Engineer: The target is nitrogen regulatory protein: MTDTSLTIENILAPELTLCRVPASSKKRVMETIAEQIQQHDALLSDTQIFTNLVARERLGSTGIGQGIAIPHCRLEGLDHVVGVLLTLEEGVAFDAIDNQPVDLVFTLIVPKEATSEHLELLSQLAEKFNERAFCDQLRQCTDAGSLYRRMTAETS

The starting minibinder is: QEEEEEEEEAKSLVRFIVEFVEDMNGGEGGWSEWTREELEEFYERFKRRGNFRLARALRRILRR

A model of the two together, with the target as the first chain:
């Protein structure tokens, strides 16, 4: 529950940060995300999360280019935003807008009754991913702890 | 050439923001008054924080 606005620190947990995941397809990436969320919060259904992520992806790829994808969906029964950060061991075809493989994925699962609190969260995400050097630093992390700390650290 | 890549990155991130806001606000495309109001707030945040590439990309969309 946030006091003023959501930030990446508020929605991302170390257990929802995965480094150099060996998934080799878009579908496997989404399955991995859903499984990890259920592992972190057993009250959430990995099947429902996967279904909703696929349904959104079918409307148009969430691969935004430069090796980055931001899958997202709404989920009934959720009362807060959940984020998952992962890097992939090898780039995966994602039908991204620039047709480049994706190796950096940040997923957002949003309550069905979404509010305007997402403004700061999306601003932070866009600002971080707009910095190529920062994205490369995430890709260079070799363990989940370092990846999590890099993503949640204050930057200028 | 580096600047051109950075501008394309900013455009892609802004496009993502627009689509995310539309998805989450229940719209099936098209712009509502409150969608524009939210995007103006993104613009002001980016400008205040010195993220001028993002601000410029968003401003161009808002001028449509």
């Amino acid at each position: 529950m946030t006091d003023t606005s959501l930030t990446i620190e508020n929605i991302l947990a170390p257990e929802l940060t995965l480094c150099r995941v060996p998934a080799s397809s878009k579908k496997r990436v989404m399955e991995t995300i859903a499984e990890q969320i259920q592992q972190h919060d057993a009250l959430l259904s990995d099947t429902q999360i996967f279904t909703n992520l696929v349904a959104r992806e079918r409307l148009g790829s969430t691969g935004i280019g430069q090796g980055i994808a931001i899958p997202h969906c709404r989920l009934e029964g959720l009362d807060h935003v959940v984020g998952v950060l992962l890097t992939l061991e090898e780039g995966v075809a994602f039908d991204a807008i620039d047709n480049q493989p994706v190796d950096l994925v940040f997923t957002l699962i949003v309550p069905k009754e979404a509010t305007s609190e997402h403004l700061e969260l999306l601003s932070q995400l866009a600002e971080k991913f707009n910095e190529r050097a920062f994205c490369d630093q995430l890709r260079q992390c070799t363990d989940a702890g370092s990846l999590y700390r890099r993503m949640t650290a204050e930057t200028s | 050439q580096e600047e051109e890549e950075e501008e394309e990155e900013a455009k892609s991130l802004v496009r993502f923001i627009v689509e995310f806001v539309e998805d989450m606000n229940g719209g099936e495309g098209g712009w509502s008054e409150w969608t524009r109001e939210e995007l103006e707030e993104f613009y002001e945040r980016f400008k205040r924080r010195g993220n001028f590439r993002l601000a410029r990309a968003l401003r161009r969309i808002l001028r449509r």

Analyst: All structures and binding changes here are computed, not measured.

Engineer: What happens with binder mutations E5->R in helix 1, and E38->Q and F42->L in helix 2?

Analyst: They are predicted to improve binding and become the baseline. Q38 trades a hydrogen bond to target H118 for contact with L119, while L42 keeps the phenylalanine's contacts with target L119, L122 and S123. R5 replaces a salt bridge to target R132 with a like-charge pairing, so the contacts don't readily explain the gain.

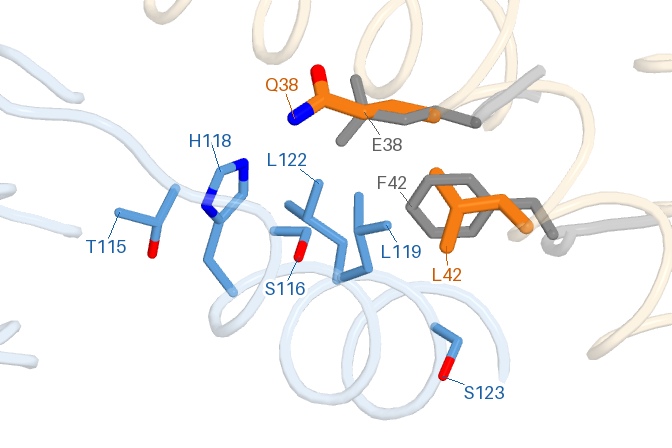
Binder F42->L and E38->Q are shown with old side chains gray, new ones orange, and target residues, including H118, L119, L122 and S123, blue. Here and below, any dashes link polar atoms that lie close in one sampled model; only those that persist from model to model count as bonds in the text.

Engineer: How about R5->Y and F16->L in helix 1, with L42->F?

Analyst: That is a large predicted loss, so the baseline stays. F16 touched target I64, I70, H72 and L122, whereas leucine reaches only I70. Y5 lies against target Q66, F42 keeps the same partners, and binder E9 loses its salt bridge to target R132. Removing the ring at 16 is a plausible cause, though it isn't isolated.

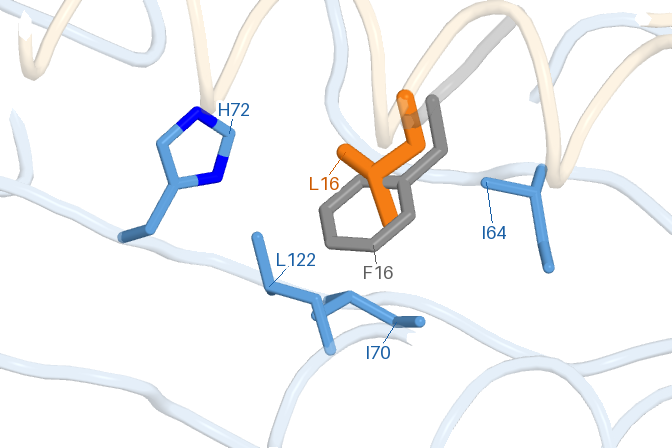
Binder F16->L is shown with target I64, I70, H72 and L122.

Engineer: And F16->Y, with N51->K in the loop before helix 3?

Analyst: Predicted binding is about the same, and neither is kept. Tyrosine adds hydrogen bonds to target H72 and the I70 backbone, and touches T62 instead of L122. K51 stays against target E127 but loses asparagine's hydrogen bond to it.

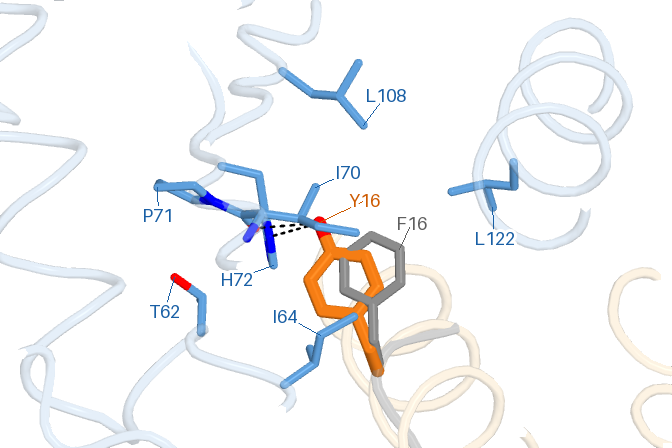
Binder F16->Y is shown with target T62, I64, I70, H72 and L122.

Engineer: What if F16->Y comes with D23->E in helix 1 and G30->P in a loop?

Analyst: This is expected to be a stronger binder, and all three carry forward. Y16 makes the same hydrogen bonds as last round. E23 retains the salt bridge to target R56 and hydrogen bond to H72, and its longer side chain also rests against R56. Position 30 has no lasting target contact either way. Since tyrosine brought no net gain before, E23 or P30 may contribute.

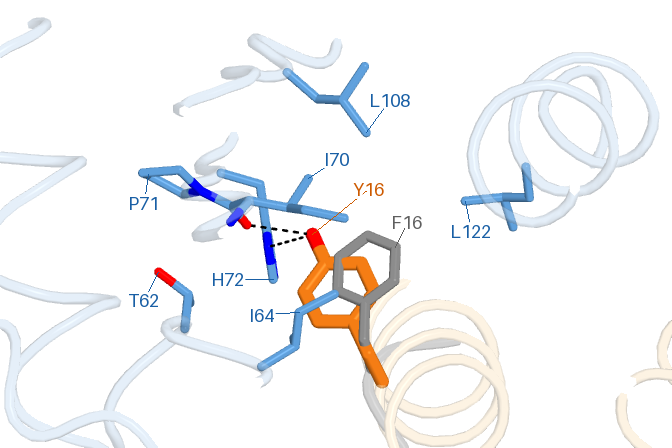
Binder F16->Y appears among target I64, I70, P71 and H72.

Engineer: What do Y16->A, N51->K and the helix 3 mutation R53->H do?

Analyst: They are predicted to impair binding and are dropped. Alanine only grazes target I64, giving up the ring contacts and hydrogen bonds at I70 and H72. That probably outweighs K51's new salt bridge to target E131. Position 53 remains at the fringe of target N130.

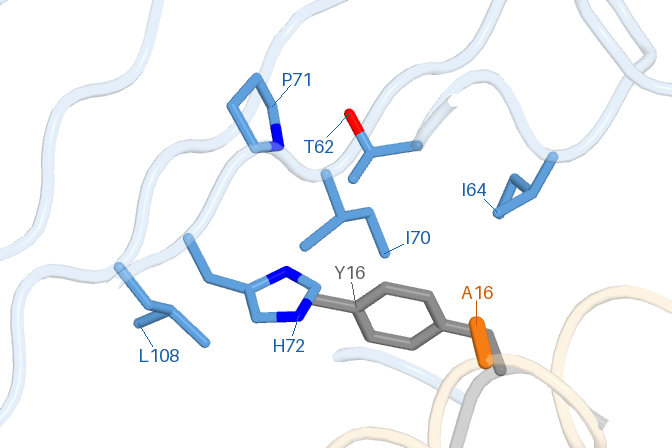
Binder Y16->A is shown with target T62, I64, I70 and H72.

Engineer: How do E9->L in helix 1 and W34->R in helix 2 fare?

Analyst: They give a predicted gain and join the baseline. L9 loses the salt bridge to target R132 but touches N130 as well as Q66. Nearby, binder R5 and S12 gain hydrogen bonds to target Q66 and I64, respectively. W34 rested on target S116, whereas R34 just brushes T115. Helix 1 may sit better, although either mutation could be responsible.

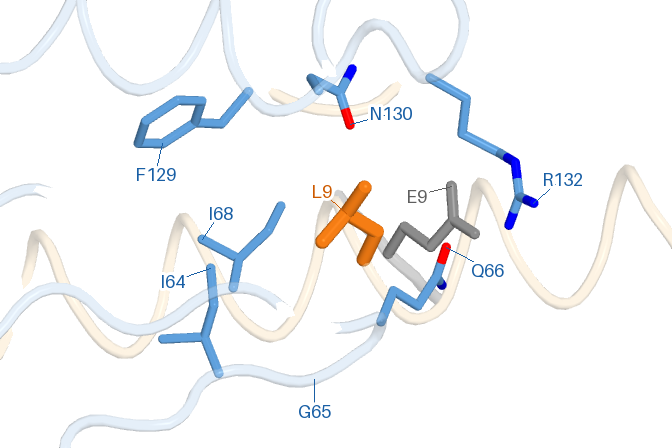
Binder E9->L is shown with target Q66, N130 and R132.

Engineer: What about Q1->S at the binder's tip, with N51->K?

Analyst: The pair is computed to be neutral, so the baseline holds. Neither residue at position 1 engages the target steadily. K51 again gives up the hydrogen bond to target E127, suggesting that this bond matters little.

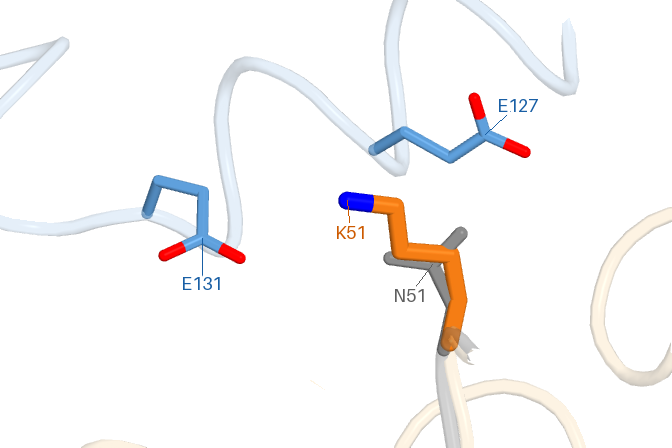
Binder N51->K is shown with target E127 and E131.

Engineer: And Y16->V with L54->E in helix 3?

Analyst: That makes a much poorer predicted binder, and it is set aside. Valine touches only target I70 and cannot make tyrosine's hydrogen bonds. E54 hydrogen-bonds to target N130 but loses leucine's contacts with A126 and E127. Both could hurt, one by underfilling its site and the other by bringing negative charge toward target E127.

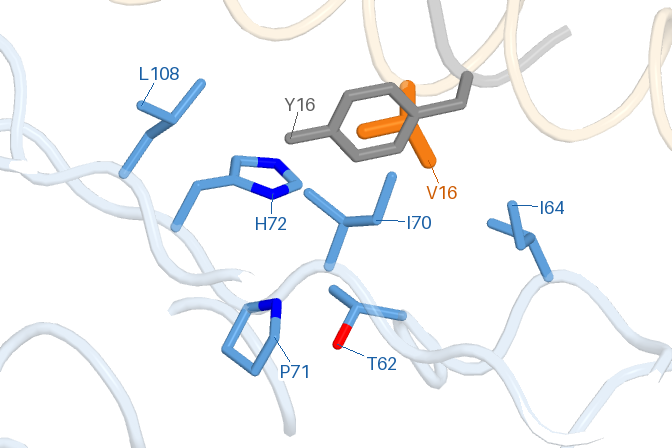
Binder Y16->V is shown with target I64, I70 and H72.

Engineer: What comes of I17->G in helix 1 and F46->Y in helix 2?

Analyst: Predicted binding hardly moves, and neither is adopted. Y46 covers target S123, A126 and E127 just as phenylalanine did. Glycine loses most of isoleucine's contact with target L122, so that contact appears dispensable here.

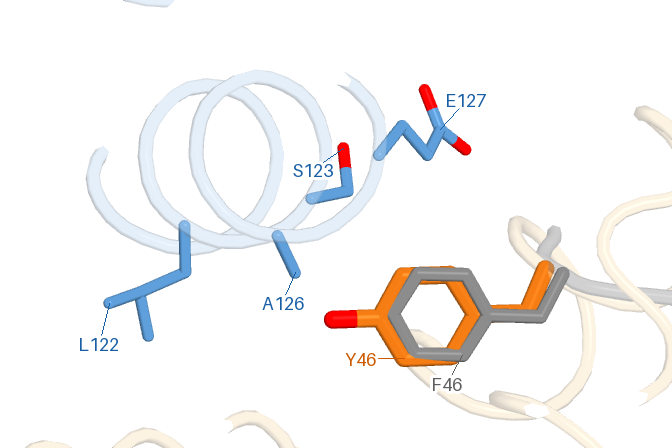
Binder F46->Y is shown with target S123, A126 and E127.

Engineer: Suppose N51->K comes with E3->D and K11->R in helix 1?

Analyst: No real change in binding is predicted, and the baseline stands. Positions 3 and 11 keep their charges and have no stable target partners. K51 still touches target E127 without the hydrogen bond.

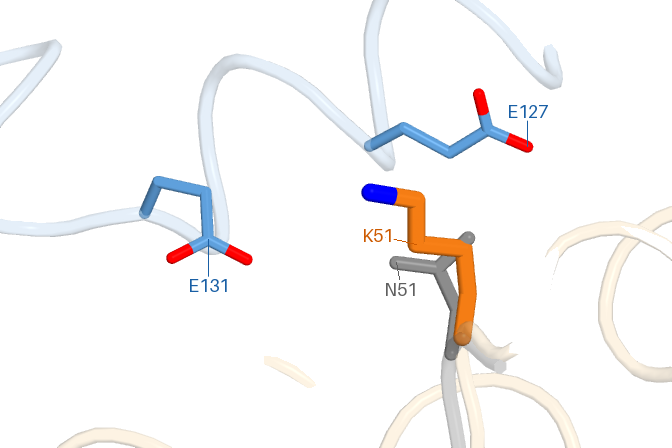
Binder N51->K appears beside target E127 and E131.

Engineer: How do R5->T, S12->A and V21->N, all in helix 1, compare?

Analyst: They are computed to be unfavorable and are discarded. T5 touches target Q66 without R5's backbone hydrogen bond. A12 still meets target I64 but lacks the hydroxyl to bond with its backbone. Position 21 shifts its faint contacts from target H118 and L122 to S116 and L119. The lost hydrogen bonds may have helped anchor the helix.

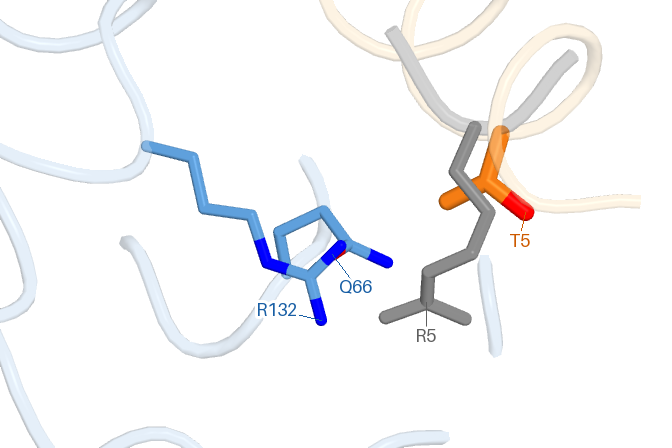
Binder R5->T is shown with target Q66 and R132.

Engineer: What about E2->N and R5->M in helix 1, with R49->I in helix 2?

Analyst: This is expected to be a weaker binder, so the baseline stays. R49 formed salt bridges with target E120 and E127 and a hydrogen bond with S123, while isoleucine merely touches E127. N2 loses the salt bridge to target R132, although M5 now rests against that arginine without a like charge. The missing charge pairs are the likely cost.

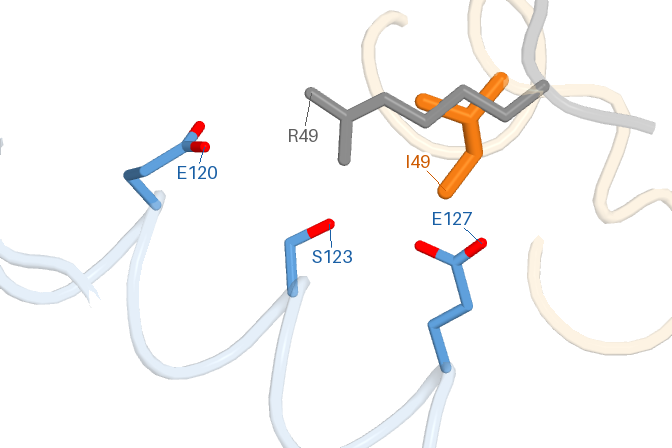
Binder R49->I is shown with target E120, S123 and E127.

Engineer: And N51->K with I61->V in helix 3?

Analyst: They leave predicted binding about level and aren't retained. Position 61 has no persistent target contact. The hydrogen bond from position 51 to target E127 goes, while binder R53 gains a salt bridge to target E131.

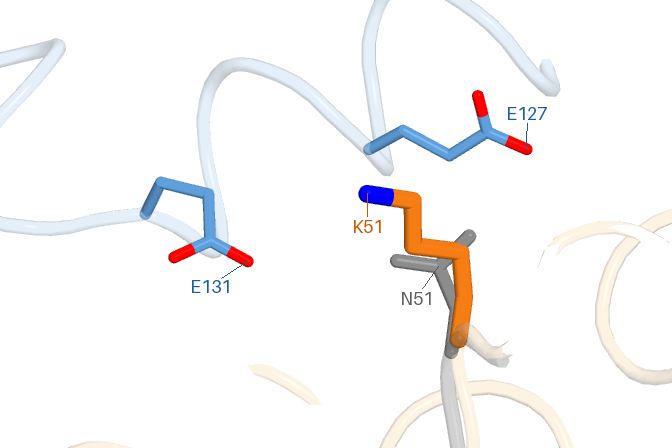
Target E127 and E131 are drawn beside binder N51->K.

Engineer: What follows from F20->Y in helix 1, N51->K, and L58->T in helix 3?

Analyst: The result is a comparable predicted binder, and the baseline is unchanged. Y20 keeps the ring's contacts with target H72, L108, V110, H118 and L122, adding a hydrogen bond to H118. K51 loses its bond to target E127, and position 58 stays off the interface. Either aromatic ring seems to suit the largely nonpolar patch under position 20.

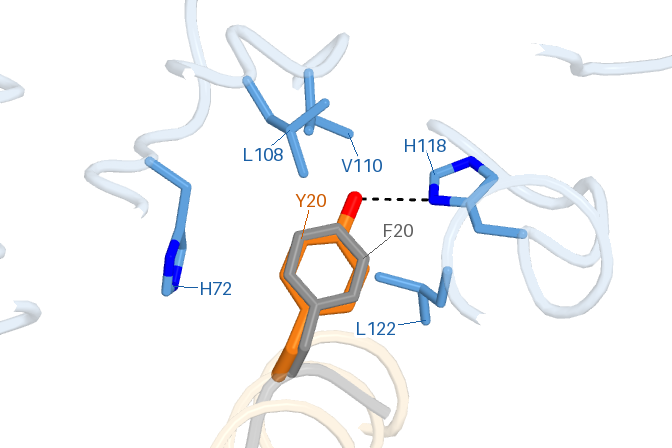
Binder F20->Y is shown with target H72, L108, V110, H118 and L122.

Engineer: How about R5->K and M24->Y in helix 1, with R34->Q?

Analyst: Binding is expected to be similar, and none carries forward. Y24 keeps methionine's contacts with target R74 and H118, reaches V110, E113 and A114, and hydrogen-bonds to the P111 and E113 backbones. K5 remains a positive charge near target R132, and Q34 loses a faint contact with target T115. More contacts need not mean a predicted gain.

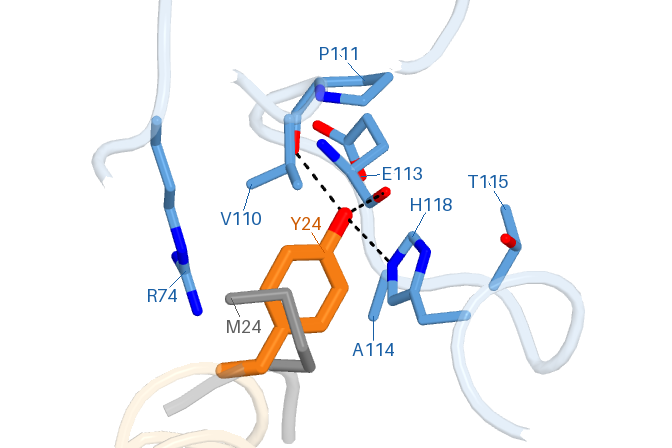
Binder M24->Y is shown with target R74, V110, P111, E113 and H118.

Engineer: What do E2->K, A10->H and I17->K do in helix 1?

Analyst: They are predicted to impair binding severely and are dropped. The binder can't be placed reliably, so its new contacts are unknown. Previously, E2 paired with target R132, A10 grazed target N130, and I17 lay against target L122. Charge repulsion, crowding or a buried lysine are possible causes, but remain guesses.

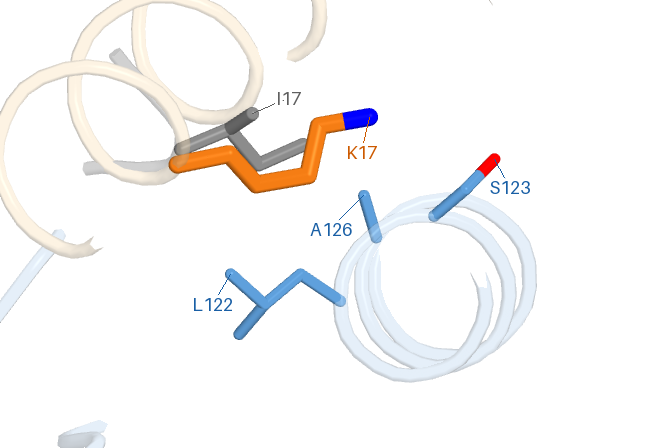
Binder I17->K is shown with target L122, S123 and A126.

Engineer: And E7->T in helix 1, E44->R in helix 2, and N51->K?

Analyst: This round is computed to be neutral, leaving the baseline in place. Positions 7 and 44 have no steady partners on the target. K51 exchanges the hydrogen bond to target E127 for a salt bridge to E131, with no evident benefit.

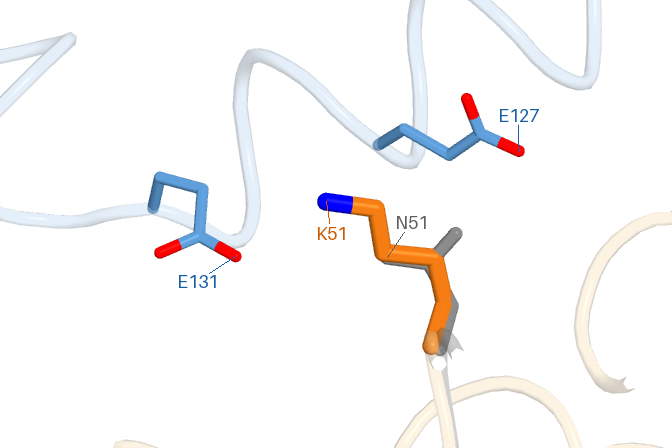
Binder N51->K is drawn near target E127 and E131.

Engineer: What if I17->A accompanies N51->K and I61->V?

Analyst: Predicted binding is essentially unchanged, and none is kept. Alanine only skims target L122, K51 stays against target E127, and V61 remains off the interface. The latter two were already neutral together, so a small side chain at 17 appears tolerated.

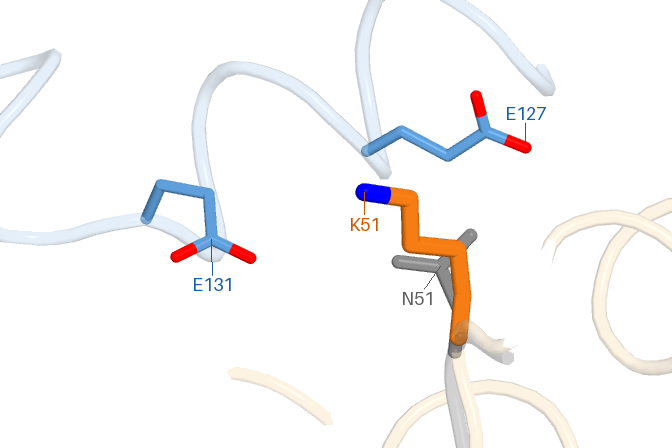
Target E127 and E131 are shown with binder N51->K.

Engineer: How do I17->F, M24->F and R53->A fare?

Analyst: They give a predicted loss and aren't adopted. F17 reaches target A126 as well as L122. F24 keeps the backbone hydrogen bond to target R74, but its packing moves from R74 and H118 to V110 and A114. A53 loses the hydrogen bond to target N130's backbone. Binder F20, L42 and F46 also shed contacts, so the added bulk may disturb the fit.

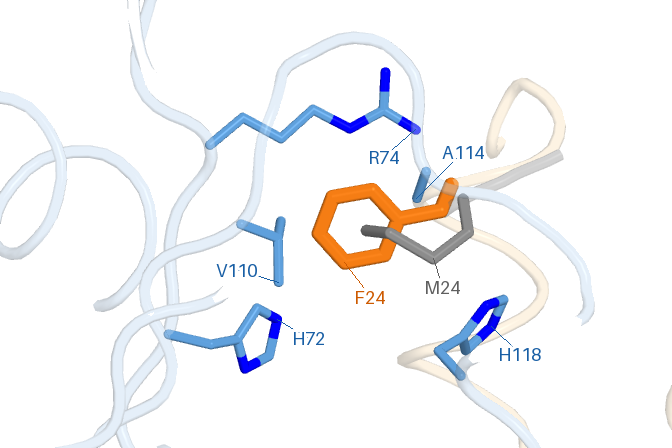
Binder M24->F is shown with target R74, V110, A114 and H118.

Engineer: Which design is best overall?

Analyst: The baseline from round six, a far better predicted binder than the start, with a confidently modelled interface. It carries E5->R, E9->L, F16->Y, D23->E, G30->P, W34->R, E38->Q and F42->L.

Its sequence is: QEEEREEELAKSLVRYIVEFVEEMNGGEGPWSERTREQLEELYERFKRRGNFRLARALRRILRR

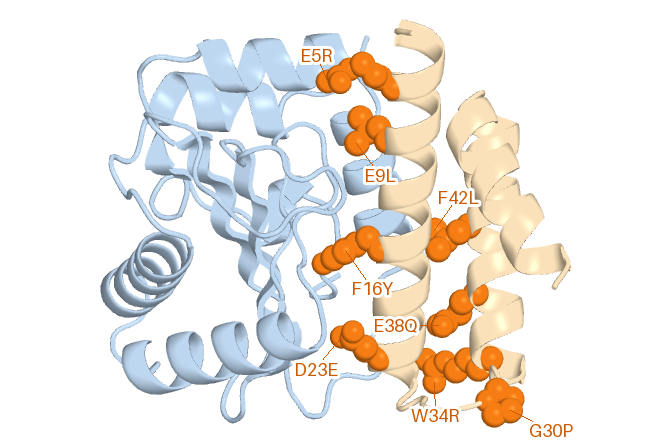
The final complex shows the target in pale blue and the binder in pale orange, with side chains that differ from the start as orange spheres.

Engineer: What does this target want from a binder?

Analyst: The predictions favor an aromatic center on binder helix 1. Tyrosine at 16 fits against target I64, I70 and H72, and phenylalanine or tyrosine at 20 covers target L108, V110 and L122. Around these, the favored design has leucines at 9, 13 and 54 near target N130, serine at 12 bonding to target I64's backbone, and leucine at 42 against target L119. Position 46 accepts either ring, and 24 accepts methionine or tyrosine.

They also favor complementary charges, with binder E2 facing target R132, binder E19 and E23 facing target R56, and binder R45 and R49 facing the target's acidic E120 and E127 patch.

Because mutations came in groups, the cautions are inferences. The predictions argue against small or aliphatic residues at 16, an acid at 54, removing the polar partners at 2, 12 and 49, and lysine or added bulk at 17. Lysine at 51 and swaps at 1, 3, 7, 11, 44, 58 and 61 look tolerated but offer no predicted gain.